Biochemist: What is the target?

Structural biologist: A PadR family transcriptional regulator from Natronoarchaeum, possibly just one domain of it. The site is mostly helical, with some adjoining loop and strand. All structures and binding outcomes here are computed, not measured.

Biochemist: The target sequence is: MALFDRTAFQRDLLFIIASADRPSGQDIKARFEAEAATDVNRGNVYPNLDTLVEEGYVEKGRLDSRTNYYSLTEKGFHRLRQRHEWERAKLSSVRLES

The starting minibinder, 78 residues long, is: SYDYEFIEGYIFYDPETNSDIELYIHKKDGKNVYYLFIDDLDDDIDNDDPIDSSDLTDDDAQTIIDYAEKNNPKKITR

This is the structural model for those sequences.
């Protein structure tokens, strides 16, 4: 299904989680902000992480009493790969003038 | 499955605890869901996660909102 029913922000969060080693919510936020060169408030990040967990794309575990970590599930990984392949296929048809 | 709908947010300083407080209010499945962040300015403590929303009732949230209104909050709406 290539994640057509997810927002662009949620897709970005999935890629960030995939590229990190069991990041916390703050780690995910900081990585997004650094790569996108923009601030996002945590009141936006955490509800979107919870949605991804509820959809079964992300697993949420405990680091300590106040901090969770996040990782892709098997379902999340496969859907993200499908999205990547769809995007790659679309770009392969682009022709640019030299 | 159901996406969260952002409703509003309150950002304010709590002088009694010397803390910056952020309360975000979402709606999901017809119910309010709250994300509460408390940053104690006396310590270098950043909570990675919000206070668990299952621990906040609608009455708790209203108490925080009423207190926020007394403390010149920044309000965020969509």
């Amino acid at each position: 299904m290539a994640l057509f029913d997810r927002t662009a922000f949620q897709r970005d969060l999935l890629f960030i989680i995939a590229s990190a080693d069991r990041p916390s919510g703050q780690d995910i936020k900081a990585r997004f902000e650094a790569e996108a060169a923009t601030d996002v408030n945590r009141g936006n990040v955490y509800p979107n992480l919870d949605t991804l967990v509820e959809e079964g794309y992300v697993e949420k575990g405990r680091l300590d009493s106040r901090t969770n970590y996040y990782s892709l599930t098997e379902k999340g990984f496969h859907r993200l790969r499908q999205r990547h392949e769809w995007e790659r296929a679309k770009l392969s048809s682009v022709r640019l003038e030299s | 499955s159901y996406d969260y709908e952002f409703i509003e947010g309150y950002i304010f300083y709590d002088p009694e605890t010397n803390s910056d407080i952020e309360l975000y209010i979402h709606k999901k499945d017809g119910k309010n869901v709250y994300y509460l962040f408390i940053d104690d300015l006396d310590d270098d403590i950043d909570n990675d996660d919000p206070i668990d929303s299952s621990d906040l009732t609608d009455d708790d949230a209203q108490t925080i909102i009423d207190y926020a209104e007394k403390n010149n909050p920044k309000k965020i709406t969509r």

How do they meet?

Structural biologist: The binder's sheet lies against the target helix bearing Arg42, Gly43, Tyr46 and Pro47, while a binder loop reaches target Arg66, Thr67 and Asn68.

Biochemist: What happens when the binder takes the swaps Phe37Gly and Asp49Tyr?

Structural biologist: A large predicted loss, with no reliable placement. Phe37 originally packs against target Arg42 and Tyr46, and Asp49 hydrogen-bonds to target Asn68. Glycine removes the ring and tyrosine adds bulk; either could be responsible.

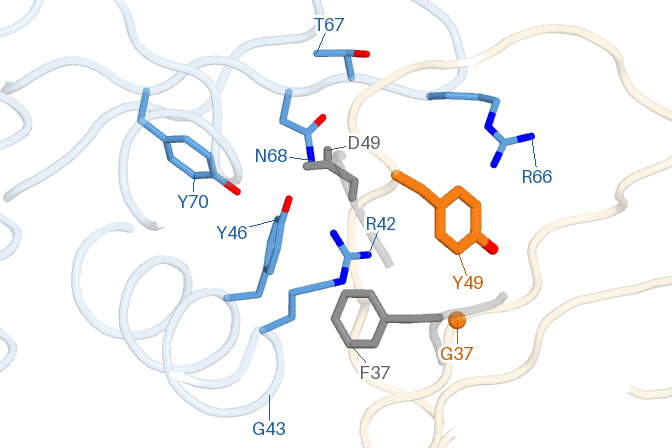
Asp49Tyr and Phe37Gly near target Arg42, Tyr46 and Asn68, with old side chains gray, new ones orange and target residues blue. Here and below, any dashes link polar atoms that lie close in one sampled model; the text counts only contacts that most of the models share.

Biochemist: And Glu22Arg?

Structural biologist: That gives a predicted loss. Glu22, on the binder's second strand, forms a salt bridge with target Arg42. Arginine puts two positive charges together, and their repulsion probably explains the result.

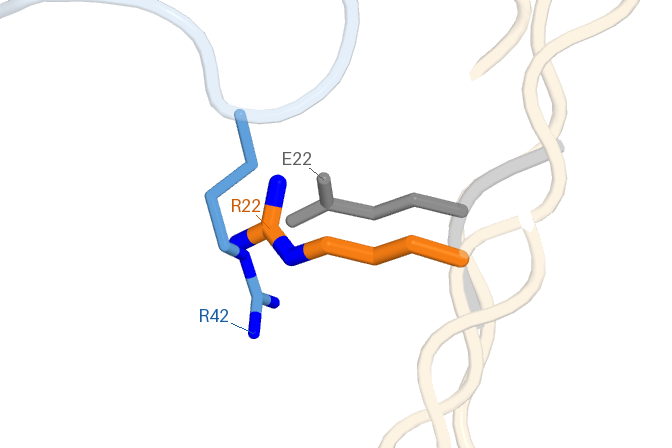
Glu22Arg beside target Arg42.

Biochemist: What about Tyr4Met with Phe37Leu?

Structural biologist: Another predicted loss. Tyr4, in the binder's opening loop, packs on target Pro47, Asp50 and Thr51 and hydrogen-bonds to Glu54; methionine keeps only Pro47. Leu37 retains phenylalanine's partners but has no flat ring. The two effects cannot be separated.

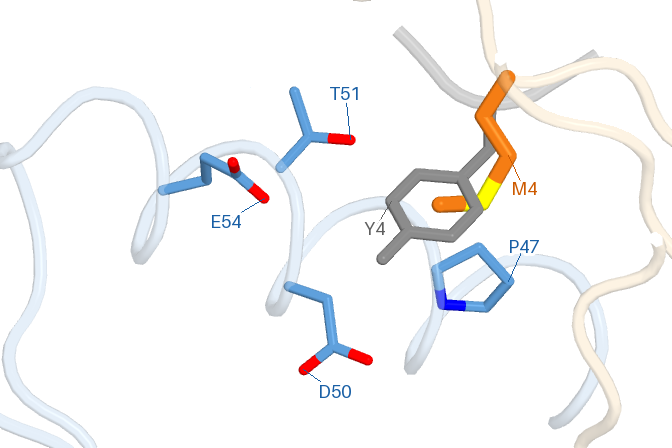
Tyr4Met near target Pro47, Asp50, Thr51 and Glu54.

Biochemist: How does Tyr35Ser fare?

Structural biologist: The predicted loss is large. From the binder's third strand, Tyr35 covers target Tyr46, Pro47 and Asp50 and hydrogen-bonds to Asp50. Serine merely grazes Pro47, so its hydroxyl seems useless without the ring's reach and surface.

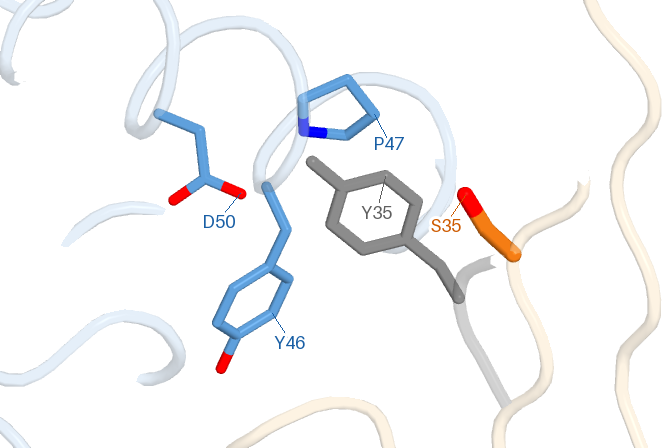
Tyr35Ser facing target Tyr46, Pro47 and Asp50.

Biochemist: And Tyr4Lys?

Structural biologist: Predicted binding is essentially unchanged. Lysine packs on target Asn48 and Thr51, while binder Phe6 picks up contacts around target Gly43. These may offset the tyrosine's lost contacts.

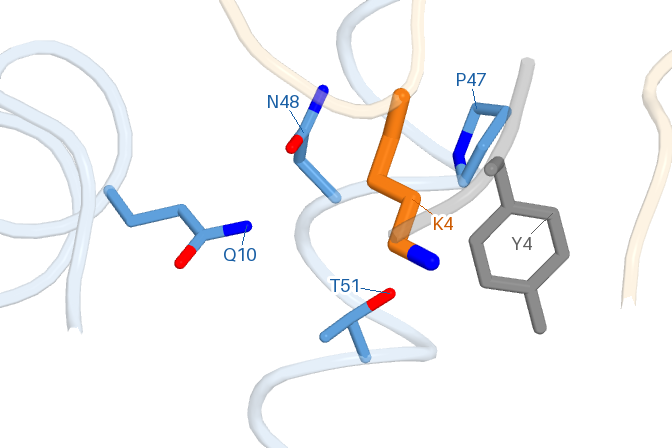
Tyr4Lys near target Pro47, Asn48 and Thr51, with the old binder overlaid on the new pose.

Biochemist: What of His26Ile, Phe37Gln and Asp39Thr together?

Structural biologist: They bring a predicted loss, and the binder shifts. Ile26, on the second strand, keeps target Pro47 but lacks histidine's hydrogen bond to the Gly43 backbone. Gln37 loses target Tyr46, and Thr39 gives up a salt bridge to target Arg42. Any of these may contribute.

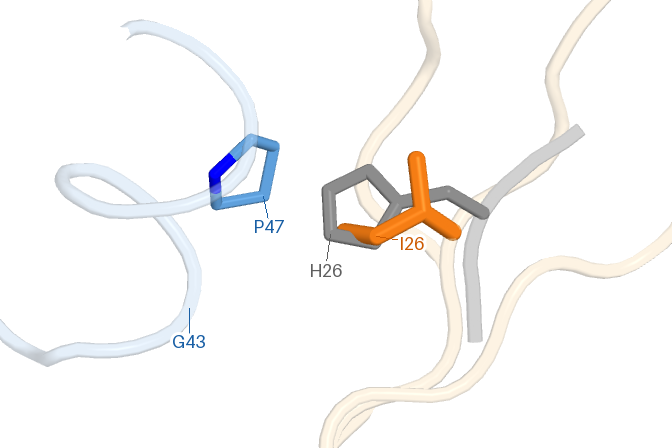
His26Ile beside target Gly43 and Pro47.

Biochemist: Does Ser1Thr alter anything?

Structural biologist: It is about neutral in the prediction. The binder's terminal serine hydrogen-bonds to target Glu55, whereas threonine makes no lasting contact, suggesting that bond matters little.

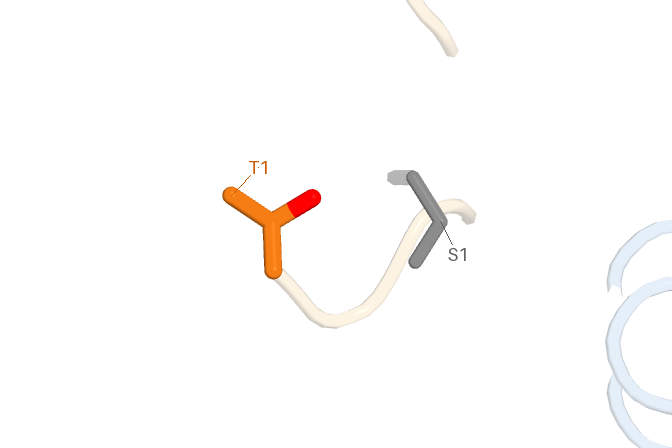
Ser1Thr, with the old binder overlaid on the new pose and no target residue close enough to draw.

Biochemist: And Glu22Tyr, Phe37Tyr and Asp49Thr?

Structural biologist: A large predicted loss, leaving no trustworthy pose. The variant removes the acid that pairs with target Arg42 and the one that bonds to target Asn68, so I cannot single out the extra hydroxyl at binder position 37.

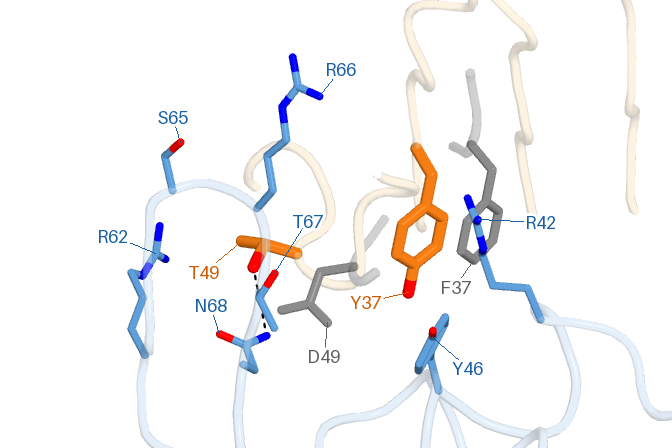
Asp49Thr and Phe37Tyr near target Arg42, Tyr46 and Asn68.

Biochemist: What about Lys28His, Phe37Gln and Asp49Gln?

Structural biologist: Again the predicted loss is large. His28, on the second strand, reduces a salt bridge with target Glu54 to a hydrogen bond. Gln37 and Gln49 both lose target Tyr46, and Gln49 drops the hydrogen bonds to target Asn68. Uncovering that tyrosine is one plausible cause.

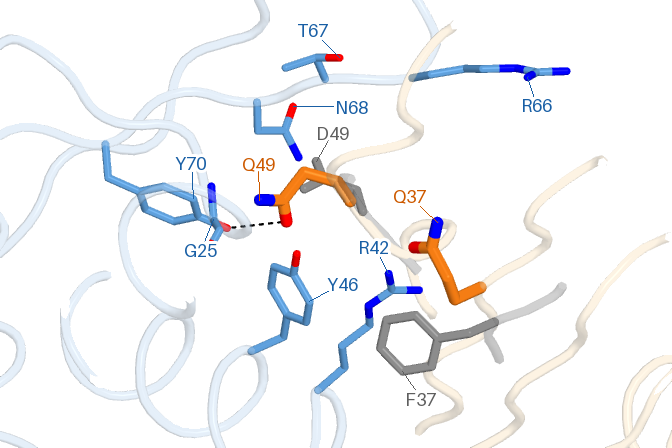
Asp49Gln and Phe37Gln around target Arg42, Tyr46 and Asn68.

Biochemist: And Asp48Met?

Structural biologist: No real predicted change. This binder loop residue still packs on target Gln26 and Thr67, and its backbone still bonds to target Tyr46. Its charge appears dispensable.

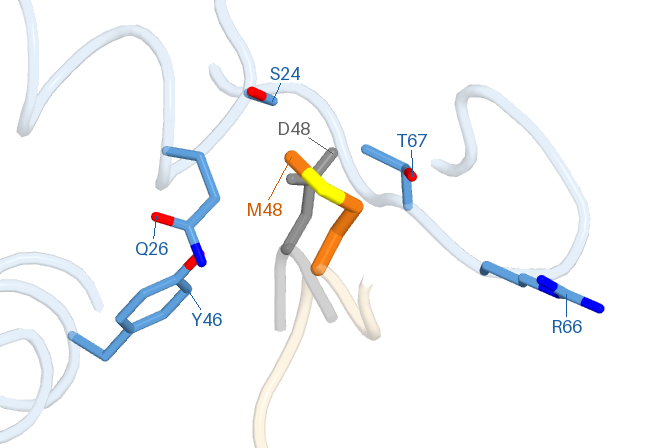
Asp48Met near target Gln26, Tyr46 and Thr67.

Biochemist: How about Tyr4His, Ile45Asp and Asp48Gly?

Structural biologist: A predicted gain, making this variant the running best in place of the start. His4 hydrogen-bonds to target Thr51, and loop residue 45 only brushes target Arg66 before and after. The Gly48 backbone bonds to target Arg42, while binder Asn47 gains bonds to target Thr67 and the Arg66 backbone, though binder Asp49 loses some contacts. Glycine's flexibility may let the loop resettle, but no swap is isolated.

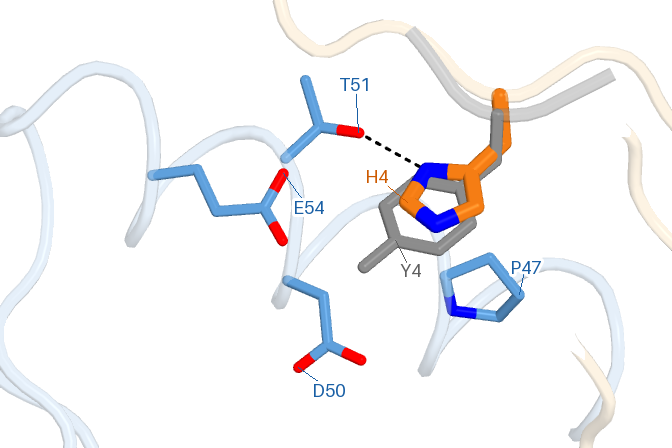
Tyr4His near target Pro47, Asp50, Thr51 and Glu54.

Biochemist: On that design, what do His26Phe and Asn72Gly do?

Structural biologist: They yield a further predicted gain, and both carry forward in the running best. Phe26 packs on target Pro47 without histidine's bond to Gly43; a nonpolar side chain may suit the proline better. Binder loop position 72 has no stable target contact either way, but could act indirectly.

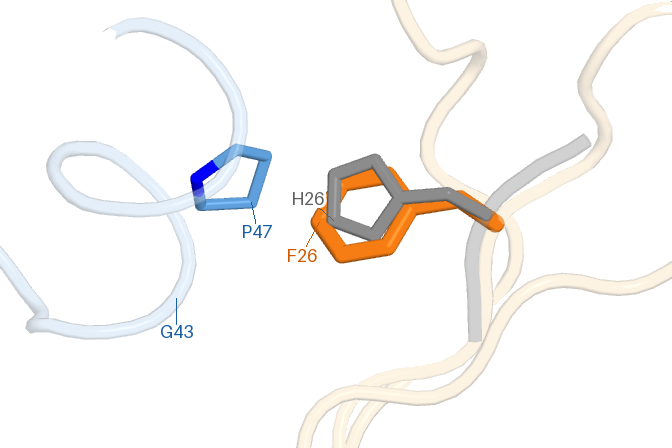
His26Phe beside target Gly43 and Pro47.

Biochemist: And Asp3Tyr?

Structural biologist: The result is a predicted loss. Asp3, in the binder's opening loop, forms a salt bridge with target Arg6. Tyrosine instead bonds to the target's Asp5 backbone and packs on Thr7, apparently a poor trade for the charge pair.

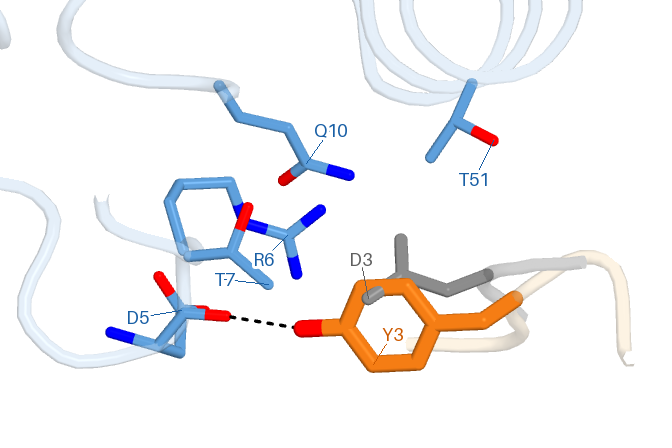
Asp3Tyr near target Asp5, Arg6 and Thr7.

Biochemist: What about Phe37Trp with Asn47Ser?

Structural biologist: Predicted binding stays about level. Tryptophan keeps target Arg42 and Tyr46 and adds Gly43. Ser47 retains the bond to the target's Arg66 backbone but loses the one to Thr67. A larger ring seems to fit, at least in this pairing.

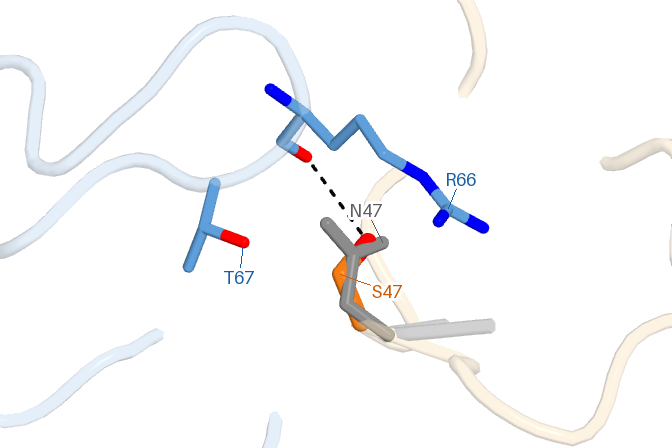
Asn47Ser beside target Arg66 and Thr67.

Biochemist: And Ser1Lys, Phe37Asp and Asp49Phe?

Structural biologist: A large predicted loss, without a dependable pose. Ser1 has no persistent contact in the running best, so suspicion falls on the others: a charge replaces the ring against target Tyr46, and phenylalanine cannot make Asp49's hydrogen bonds to target Tyr46 and Asn68.

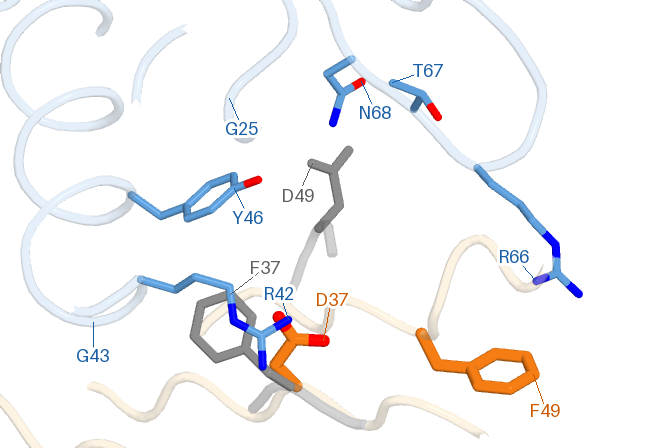
Phe37Asp and Asp49Phe near target Arg42, Tyr46 and Asn68, with the variant overlaid on the earlier pose.

Biochemist: How do Glu22Met, Phe26His and Ile76Glu fare?

Structural biologist: Together they cause a large predicted loss. Met22 forfeits the salt bridge to target Arg42, His26 returns a polar ring to target Pro47, and Glu76, on the fourth strand, loses a faint contact with target Asn41. The first two echo earlier results, though their shares are unknown.

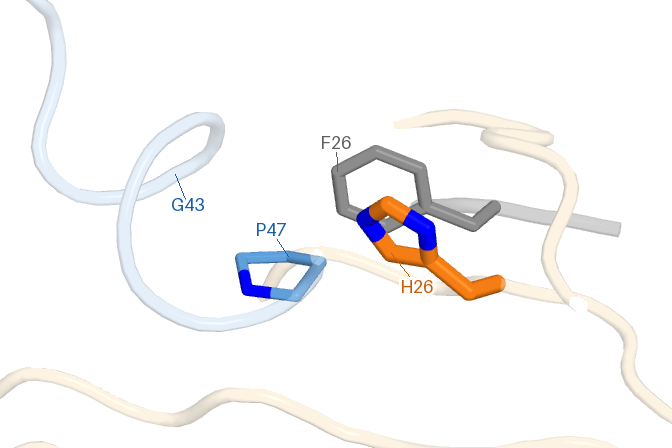
Phe26His beside target Gly43 and Pro47.

Biochemist: What of Phe37His with Asp49His?

Structural biologist: That is a large predicted loss too, with no settled placement. Histidine is smaller and more polar than Phe37 and lacks Asp49's negative charge, so both contacts with target Tyr46 may suffer.

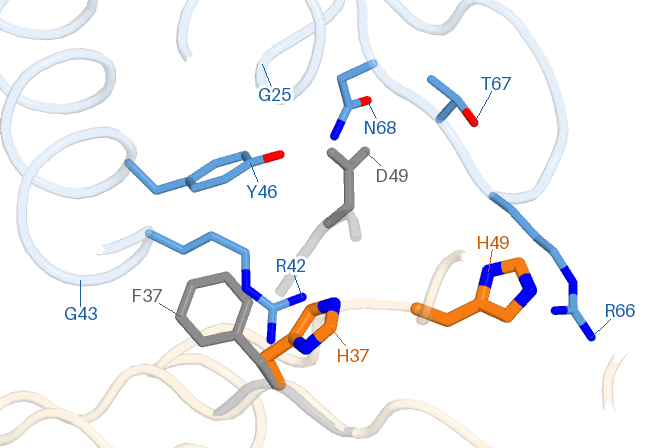
Asp49His and Phe37His near target Arg42, Tyr46 and Asn68, with the variant overlaid on the earlier pose.

Biochemist: And His4Tyr?

Structural biologist: It makes little predicted difference. Both rings pack on target Pro47, and tyrosine trades the Thr51 hydrogen bond for contact with Asp50. This suggests the earlier three-swap gain owed more to binder positions 45 and 48.

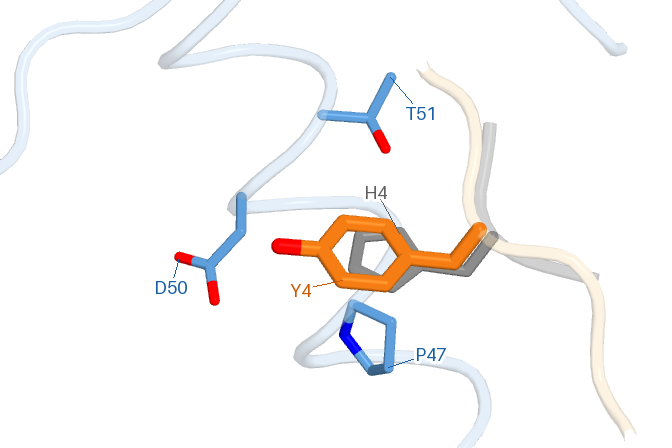
His4Tyr near target Pro47, Asp50 and Thr51.

Biochemist: What does Phe26Leu do?

Structural biologist: It produces a predicted gain and becomes the running best. Leucine still packs on target Pro47. Binder Phe6 now reaches target Gly43 and the Gly48 backbone bonds to target Tyr46, although binder Asp49 no longer packs there. A smaller nonpolar side chain may let the neighbors sit closer.

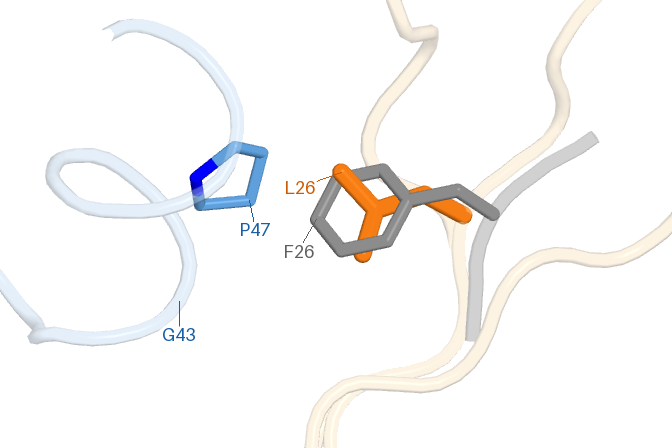
Phe26Leu beside target Gly43 and Pro47.

Biochemist: Which design is best overall?

Structural biologist: That one, a large predicted gain over the start. It carries Tyr4His, His26Leu, Ile45Asp, Asp48Gly and Asn72Gly.

Its sequence is: SYDHEFIEGYIFYDPETNSDIELYILKKDGKNVYYLFIDDLDDDDDNGDPIDSSDLTDDDAQTIIDYAEKNGPKKITR

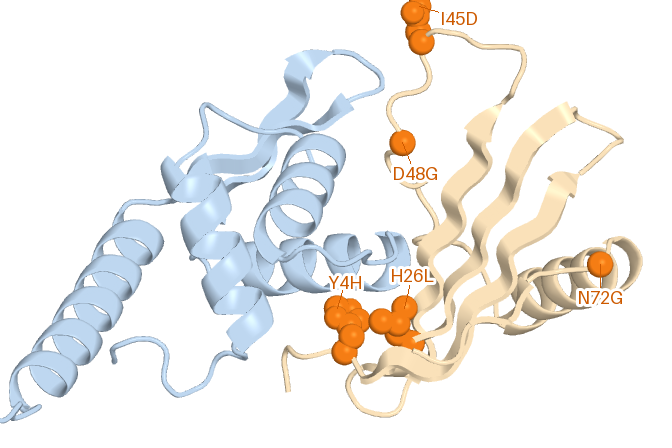
The final complex, with the target pale blue, the binder pale orange and side chains that differ from the start as orange spheres.

Biochemist: So what does this target want from a binder?

Structural biologist: The predictions favor covering target Tyr46 and Pro47 with binder Tyr35, a large nonpolar ring at 37 and leucine at 26. Around that patch they favor complementary charges: binder Glu22 and Asp39 against target Arg42, Asp3 against Arg6, and Lys28 against Glu54, with Glu22 and Asp3 supported by single swaps. In the binder's loop they favor keeping Asp49 for target Tyr46 and Asn68, and Gly48 with Asp45, a pair never tested apart. Binder positions 1 and 4 are more forgiving.

Avoid a positive charge facing target Arg42, cutting binder Tyr35 down to a small residue, or replacing binder Phe37 and Asp49 together. Every variant that changes both shows a large predicted loss, though neither is tested alone.